Mutating a nanobody against a bacterial DUF3820 family protein

The nanobody covers a surface of its target, a bacterial DUF3820 family protein, made of two parts: a loop near the N-terminus and a neighboring helical face rich in nonpolar side chains. All structures and outcomes described here are computed predictions, plausible but not verified by measurement.

Target sequence: MSHDTFNPCIESFGDPGELLELATARMPFGKYQGSLLIDLPEPYVVWFANNGFPDGKLGMMLQTVHTIKVNGLEYLFEPLRKWKG

Starting nanobody: QVQLQESGGGLVQAGGSLRLSCTTSGRTSSIIAVSWFRQAPGEEREFVGAILVYLGIPYYADSVKGRFTISRDNAKNTFYLQMNSLKTEDTAVYYCAAHRLLRTRGGVIALSYWGQGTQVTVSS

The two are predicted to dock like this:
Amino acid sequence: MSHDTFNPCIESFGDPGELLELATARMPFGKYQGSLLIDLPEPYVVWFANNGFPDGKLGMMLQTVHTIKVNGLEYLFEPLRKWKG
Amino acid sequence: QVQLQESGGGLVQAGGSLRLSCTTSGRTSSIIAVSWFRQAPGEEREFVGAILVYLGIPYYADSVKGRFTISRDNAKNTFYLQMNSLKTEDTAVYYCAAHRLLRTRGGVIALSYWGQGTQVTVSS
Repeated sequence: MSHDTFNPCIESFGDPGELLELATARMPFGKYQGSLLIDLPEPYVVWFANNGFPDGKLGMMLQTVHTIKVNGLEYLFEPLRKWKG
Repeated sequence: QVQLQESGGGLVQAGGSLRLSCTTSGRTSSIIAVSWFRQAPGEEREFVGAILVYLGIPYYADSVKGRFTISRDNAKNTFYLQMNSLKTEDTAVYYCAAHRLLRTRGGVIALSYWGQGTQVTVSS
């Protein structure tokens, strides 16, 4: 176990508010304005990964969506899509 | 950092029932989801169902919907797969997996942890 595993710069998701925000957040601009972030097409999210995520909370949430999609965890999105925010 | 252990597998006749357990230990408060998969010999791993831990809402593959139920015992960090009305095509090694997301200096990473699997054999 390395000391870096417990570095305060490394956090895990587990905060209910963080997951709820991810489940309910909508894209505020662009081609998919108004769509849930979890419903954005993978190529669109990959575009942000290649060109830069927005600053702030939106950028962090888009990065999370990107990570879920590219790690093959999209099947976990089904309960989020059914949850009405 | 997360350990999973499946139990409850065995031999059961078609039409019967079986309950699998997935006990999680370690950094369990950071788990965002637990999922069940199965794999028959010579086949690819097949999604069975999952539960988002925070929301408590399970969902299932069409092939098991209405027959299988996922639940959680919060006090013991144990997740269950209740399998009813079993068919011979349900024969497989069943795996549970736990999924974590971590926010790092370099971005968000995903970590997945798998149990060892438990054999379920449904005889006609």

Residues are numbered sequentially along each chain, without an antibody numbering scheme. Every mutation is in the binder, and each variant is made from and compared with the parent, the best design so far.

The binder's Ala33, in CDR1, rests against target Leu76. Is A33M worth making?

Result: Not for binding, where no change is expected, so the parent stays. Methionine reaches target Tyr75 as well as Leu76, but the added contact brings no evident benefit.

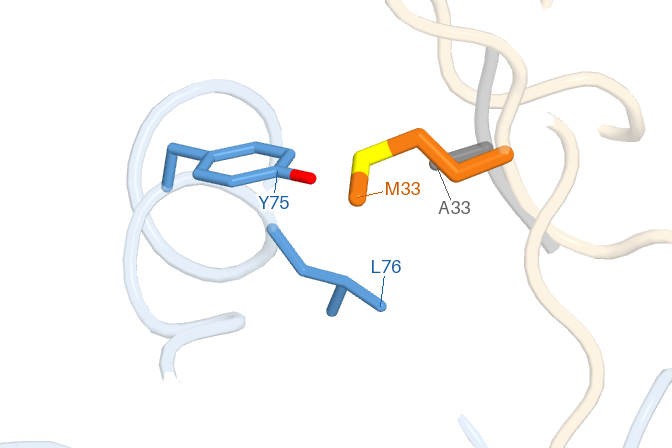
A33M beside target Tyr75 and Leu76, with the old side chain in gray, the new one in orange and target residues in blue. Each close-up shows one of several predicted models, with close polar atoms joined by dashes; the description keeps to bonds found in a majority of the models.

In CDR3, the binder's Leu101 touches target Phe13 and Ile68, and its backbone hydrogen-bonds to that of Phe13. Which is predicted to bind more tightly, L101W or the parent?

Result: The parent, which is kept. The variant cannot be placed reliably on the target, so its contacts are unknown. Tryptophan may be too bulky for the space leucine fills.

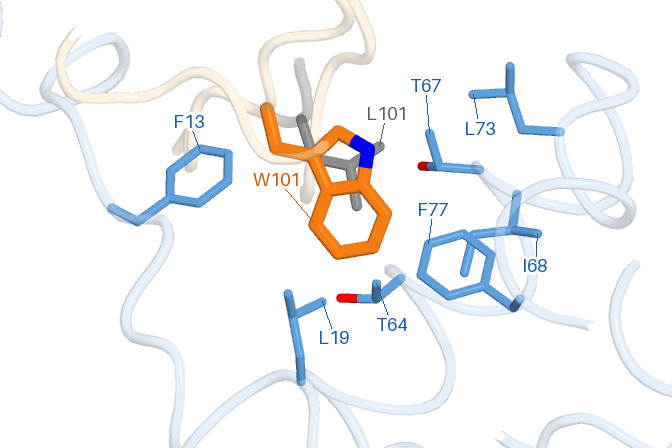
L101W with target Phe13, Leu19, Ile68 and Leu73.

The binder's Ser35, in CDR1, touches and hydrogen-bonds to target Tyr75. Its Arg103, in CDR3, pairs backbones with target Glu11, lies against Phe13 and forms a salt bridge with Glu18. Does S35E+R103F compromise binding?

Result: No, predicted binding is about the same, and the parent stays. Glu35 keeps the bond to Tyr75 and reaches target Leu76, while Phe103 meets target Phe13 and Met60. The links to Glu11 and Glu18 go, as do hydrogen bonds from binder His99 and Leu101. New nonpolar contact may offset these losses, though the two mutations cannot be judged separately.

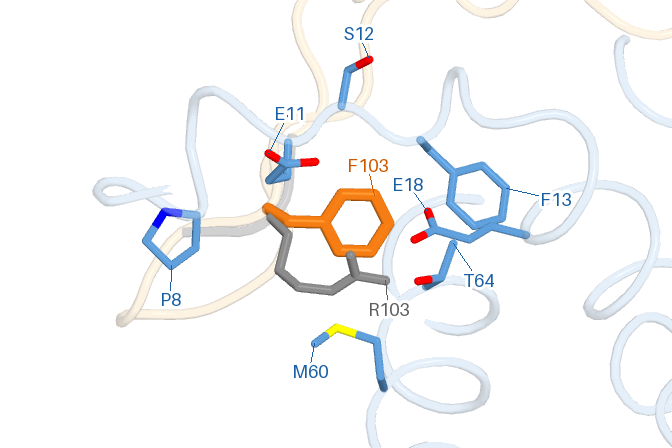
R103F with target Glu11, Phe13, Glu18 and Met60.

L101K puts lysine in place of the binder leucine that touches target Phe13 and Ile68. What is the predicted consequence for binding?

Result: Decline, and a large one, so leucine stays. No dependable model of the complex emerges. A likely cause is the cost of burying a charge among nonpolar side chains.

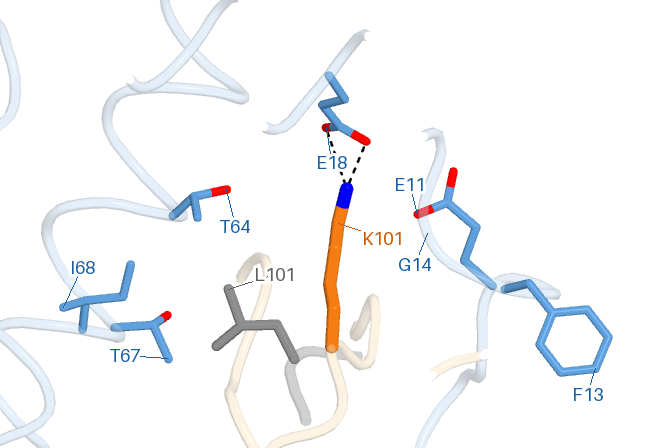
L101K with target Phe13, Glu18, Thr64 and Ile68.

The binder's Val108, in CDR3, sits on target Thr64 and Thr67, with a hydrogen bond from its backbone to Thr67. Would V108I pay off?

Result: Probably not; binding is expected to hold level, and valine is retained. Isoleucine keeps those interactions and adds contact and a backbone hydrogen bond with target Gln63. The site seems to have room for an extra carbon without needing it.

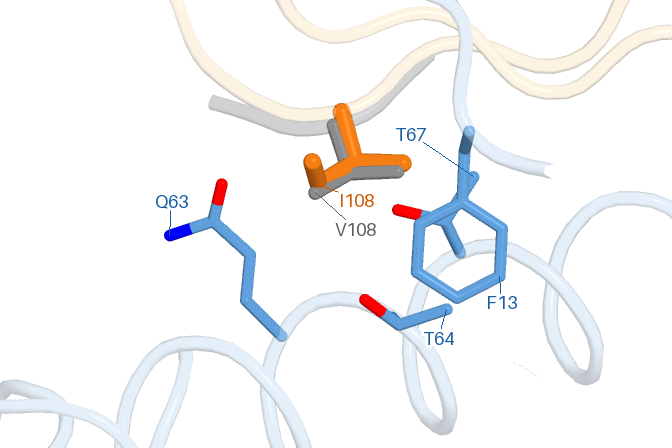
V108I with target Gln63, Thr64 and Thr67.

The binder's Ser30, in CDR1, only grazes target Ser12 and Phe13. Which should bind more tightly, S30G or the parent?

Result: Neither; they are predicted to be equivalent, and the parent stays. Glycine brushes the same residues, suggesting that the serine hydroxyl contributes little here.

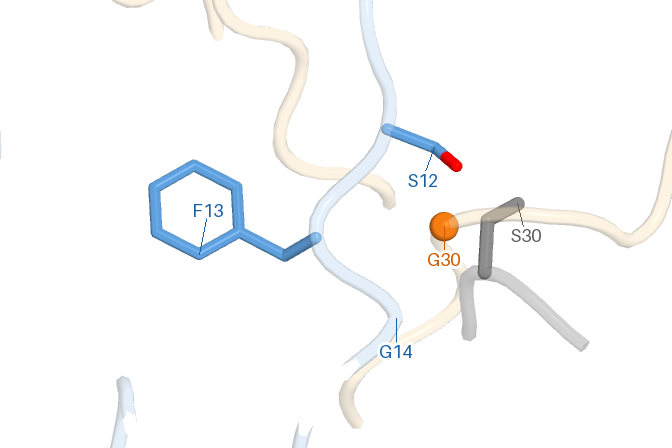
S30G with target Ser12, Phe13 and Gly14.

The binder's Leu101 contacts target Phe13 and Ile68, and its Val108 contacts target Thr64 and Thr67. Does L101Y+V108L harm binding?

Result: Yes, severely in the prediction, and both mutations are dropped. The binder's placement becomes uncertain. Given the tryptophan variant, a large ring at 101 is a reasonable suspect, but Leu108 may share the blame.

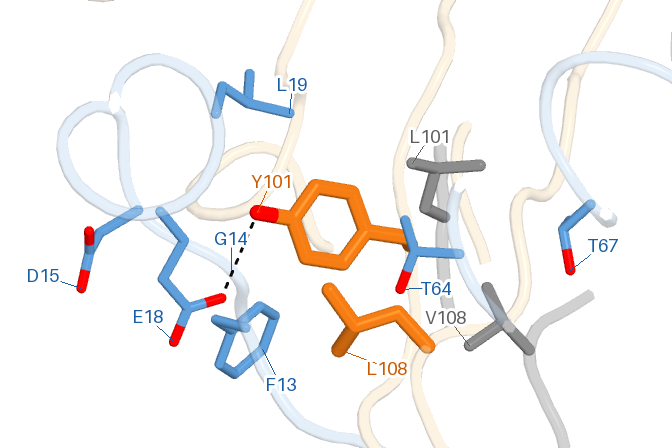
L101Y+V108L with target Phe13, Leu19, Thr64 and Thr67.

The binder's Gly107, in CDR3, makes only glancing contact with target Gln63. What verdict describes the expected effect of G107S on binding?

Result: None, so glycine stays. Serine remains at the fringe of the interface. Binder Gly106 gains a backbone hydrogen bond to Gln63 while binder Arg105 leaves target Cys9, perhaps an even trade.

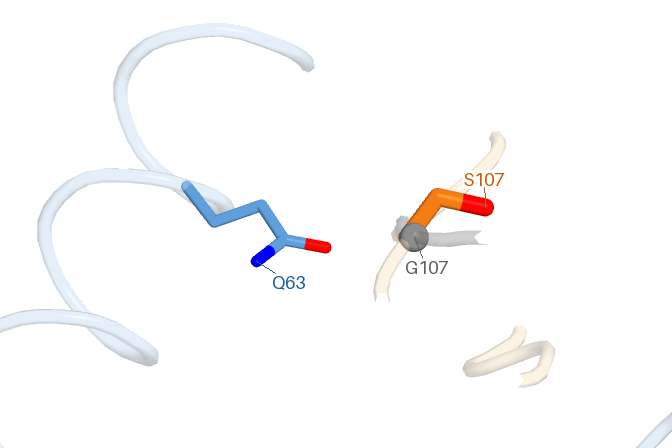
G107S with target Gln63.

The binder's Ile32, in CDR1, leans on target Leu19. Is I32L worth making?

Result: Probably, yes. A gain in binding is predicted, and this variant becomes the parent. Leucine still touches Leu19, which binder Leu55 now reaches too, while binder Arg103 loses contact with target Phe13. Moving the side chain's branch away from the backbone may give a better fit to this nonpolar patch.

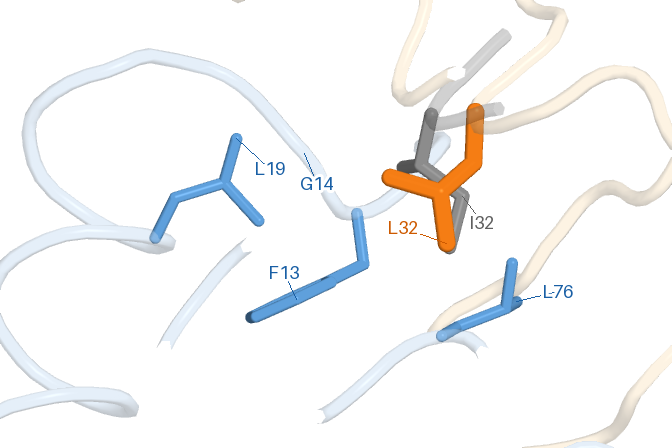
I32L with target Phe13, Leu19 and Leu76.

The binder's small Ser35 lies against target Tyr75 and hydrogen-bonds to it. Between S35K and the parent, which has the tighter predicted binding?

Result: The parent, by far, and it is kept. Lysine preserves both interactions, but binder Phe37 loses Tyr75 and binder Val108 loses target Gln63, although Arg103 regains target Phe13. A long, positive side chain may disturb the way the tyrosine sits on the nanobody.

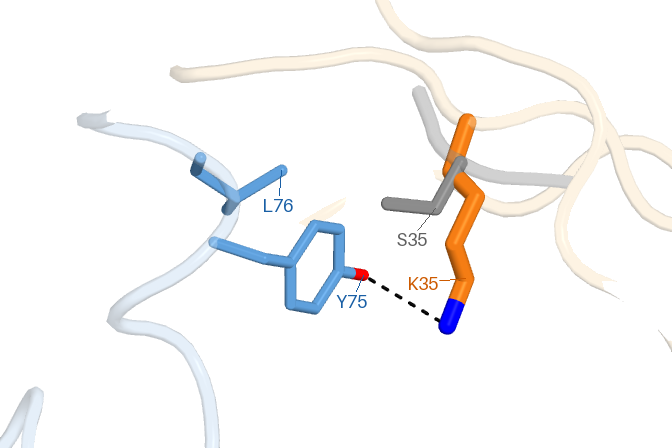
S35K with target Tyr75 and Leu76.

In CDR2, the binder's Ile57 nestles against target Pro79 and Trp83. Does I57P compromise binding?

Result: Yes, binding is predicted to weaken, so isoleucine stays. Proline makes no lasting contact with the target, and binder Leu52 also loses Pro79. New hydrogen bonds from binder Tyr59 to the target backbone at Tyr75 and Leu76 apparently cannot replace the lost nonpolar contact. Proline's rigid ring may also reshape the loop.

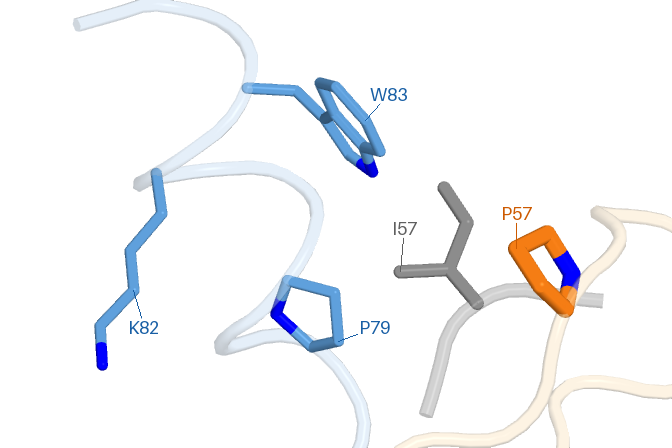
I57P with target Pro79, Lys82 and Trp83.

L101I swaps the binder leucine beside target Phe13 and Ile68 for its isomer. What is the predicted consequence for binding?

Result: Improvement. The parent now carries I32L+L101I. Isoleucine keeps the backbone hydrogen bond and the contact with Phe13, though Ile68 drops out of contact in this model. The contacts do not explain the gain. One possibility is that a side chain branched near the backbone favors the extended shape that pairs with the target loop.

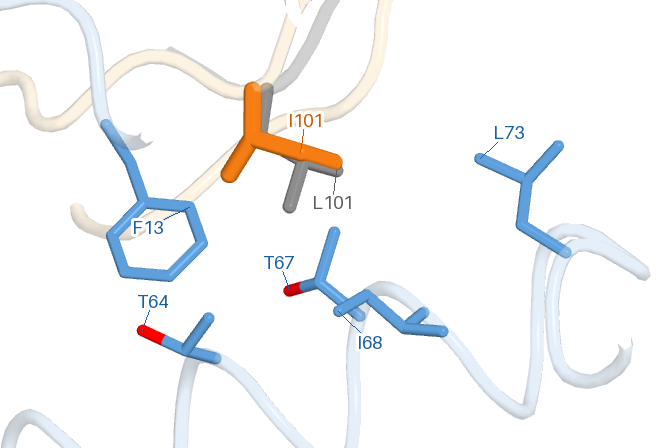
L101I with target Phe13, Thr64, Ile68 and Leu73.

The binder's Ser30 skims target Ser12, and its Thr104, in CDR3, lightly brushes target Pro8, Cys9 and Ile10. Is S30G+T104S worthwhile?

Result: Probably, yes. Stronger binding is predicted, and both mutations join the parent. Ser104 settles against Ile10, while Gly30 stays peripheral. Binder Leu32 gains target Leu76, and binder Arg103 gives up its salt bridge to target Glu18. Smaller residues may let the loops seat more closely. S30G alone is neutral in the starting design, but the parent has since changed, so the credit belongs to the pair.

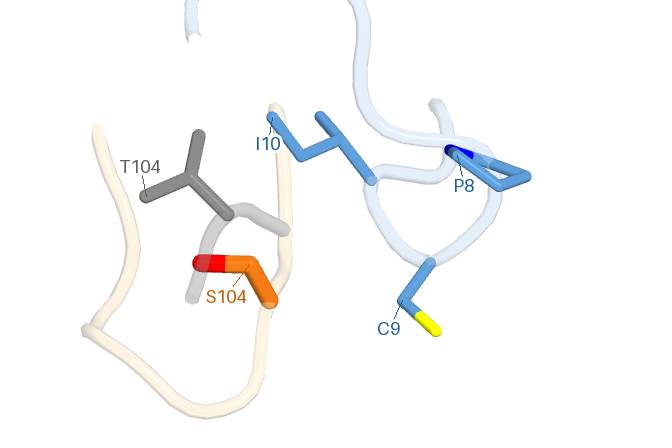
T104S with target Pro8, Cys9 and Ile10.

The binder's Leu32 now touches target Phe13 and Leu76. Which is expected to bind more tightly, L32V or the parent?

Result: The parent, by a wide margin, so leucine stays. Valine touches Phe13 and target Phe77 in place of Leu76. Despite gains elsewhere, including a salt bridge from binder Arg103 to target Glu11, binder Ser35 and Ala50 lose their hold on target Tyr75. The shorter side chain may shift how the nanobody sits on the helical face.

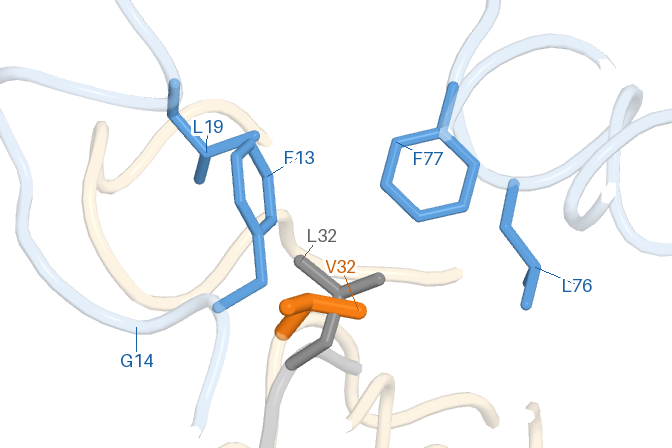
L32V with target Phe13, Leu19, Leu76 and Phe77.

In the current parent, binder Ser35 still touches and hydrogen-bonds to target Tyr75. Does S35K compromise binding in this setting?

Result: Yes, a large loss is predicted, and serine stays. Lysine touches Tyr75 without the hydrogen bond, and binder Phe37 again loses the tyrosine. The salt bridge from binder Arg103 to target Glu18 returns but evidently does not compensate. Since lysine fares badly with or without the hydrogen bond, its length or charge is the likelier problem.

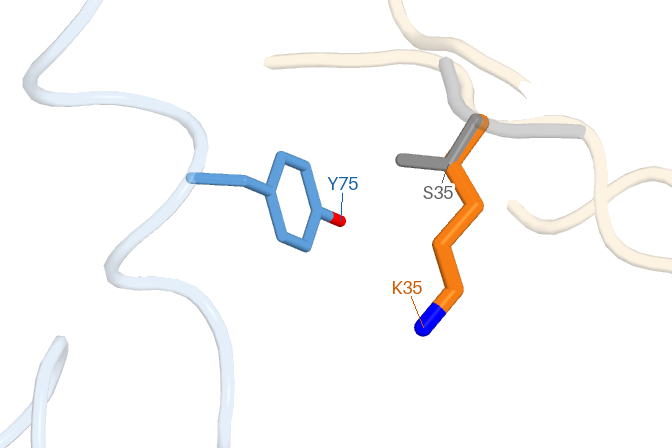
S35K with target Tyr75.

The binder's Ile57 contacts target Pro79 and Trp83. Its Arg103 pairs backbones with target Glu11, touches Phe13 and Met60, and hydrogen-bonds to Thr64. What verdict sums up the predicted effect of I57L+R103W on binding?

Result: Decline, a steep one, and neither mutation is kept. Both new residues preserve the old interactions, and Trp103 adds contact with target Glu18. The contacts thus offer no explanation, and the loss cannot be assigned to either mutation alone.

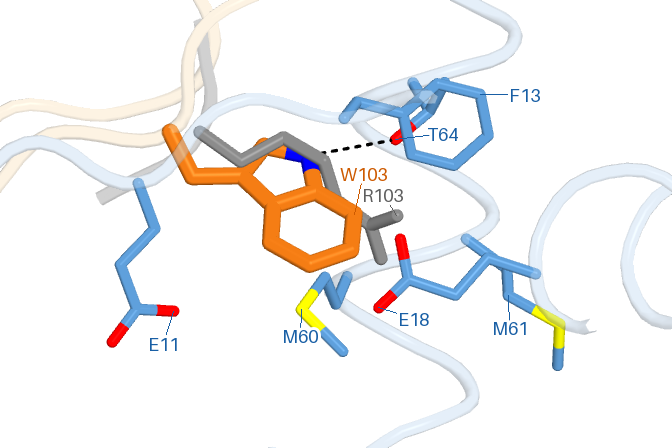
R103W with target Glu11, Phe13, Glu18, Met60 and Thr64.

S35R puts arginine where the binder's serine hydrogen-bonds to target Tyr75. Is it worth making?

Result: Probably not; binding is predicted to fall sharply, and the parent stays. Arginine bonds to the backbone of target Gly72 instead, and Tyr75 loses its contact with binder Phe37 and its hydrogen bond with binder His99. Glutamate is tolerated here alongside R103F, which suggests that the trouble lies with long, positive side chains in particular.

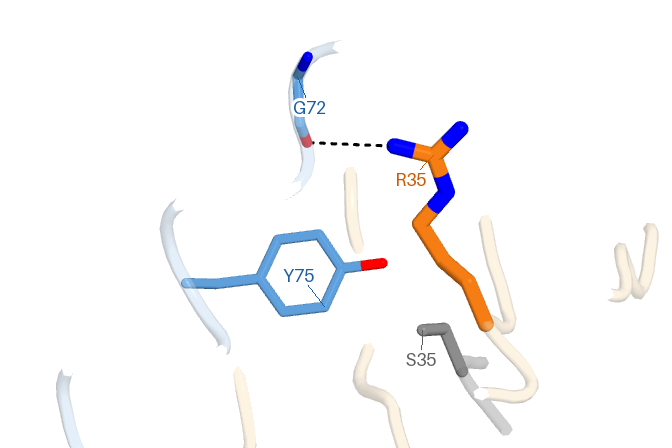
S35R with target Gly72 and Tyr75.

The binder's Ala33 still rests on target Leu76. Which is predicted to bind more tightly, A33M or the current parent?

Result: The parent, by a long way, so alanine stays. Methionine again touches target Tyr75 and Leu76, and binder Arg103 regains its salt bridge to target Glu18. These contacts do not show why a mutation that is neutral in the starting design is costly here. Perhaps, with neighboring Leu32 now against Leu76, the interface has less room to adjust.

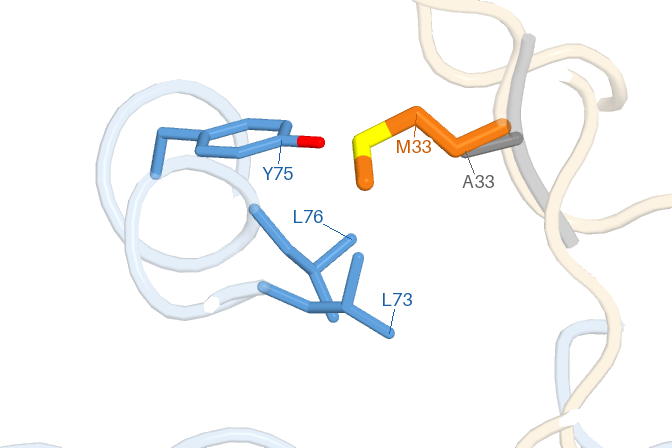
A33M with target Leu73, Tyr75 and Leu76.

The best design overall is S30G+I32L+L101I+T104S. It is predicted to bind far better than the starting nanobody, and its interface is modelled with confidence.

Final nanobody: QVQLQESGGGLVQAGGSLRLSCTTSGRTSGILAVSWFRQAPGEEREFVGAILVYLGIPYYADSVKGRFTISRDNAKNTFYLQMNSLKTEDTAVYYCAAHRILRSRGGVIALSYWGQGTQVTVSS

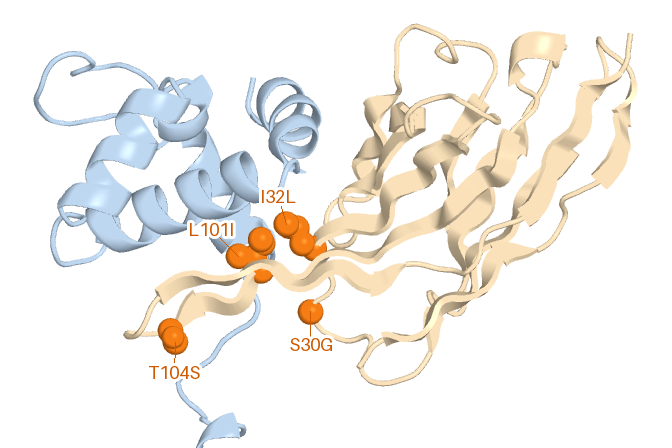
The whole final complex, with the target in pale blue, the binder in pale orange and the side chains that differ from the start as orange spheres.

What does this target want from a binder? On the helical face, the predictions favor a snug seat for target Tyr75, with hydrogen bonds from binder Ser35 and His99 and nonpolar support from Phe37, Phe47 and Ala50. Next to it they favor leucine at binder position 32, spanning target Phe13 and Leu76, and a small alanine at 33. The binder's aliphatic Leu52, Leu55 and Ile57 cover the patch around target Pro79, Leu80 and Trp83.

Along the target's loop, the predictions favor backbone pairing of binder positions 101 and 103 with target Phe13 and Glu11. Isoleucine is the best residue tried at 101, and arginine serves at 103 even without its salt bridge. Glycine at 30 and serine at 104 help as a pair, and either valine or isoleucine suits 108, against target Thr67.

The predictions argue against lysine or arginine at binder position 35, lysine or a large ring at 101, valine at 32, proline at 57, the I57L+R103W pair, and methionine at 33 in the improved design. The predicted gains come from small changes in side-chain shape, while extra bulk brings none, even where it touches more of the target.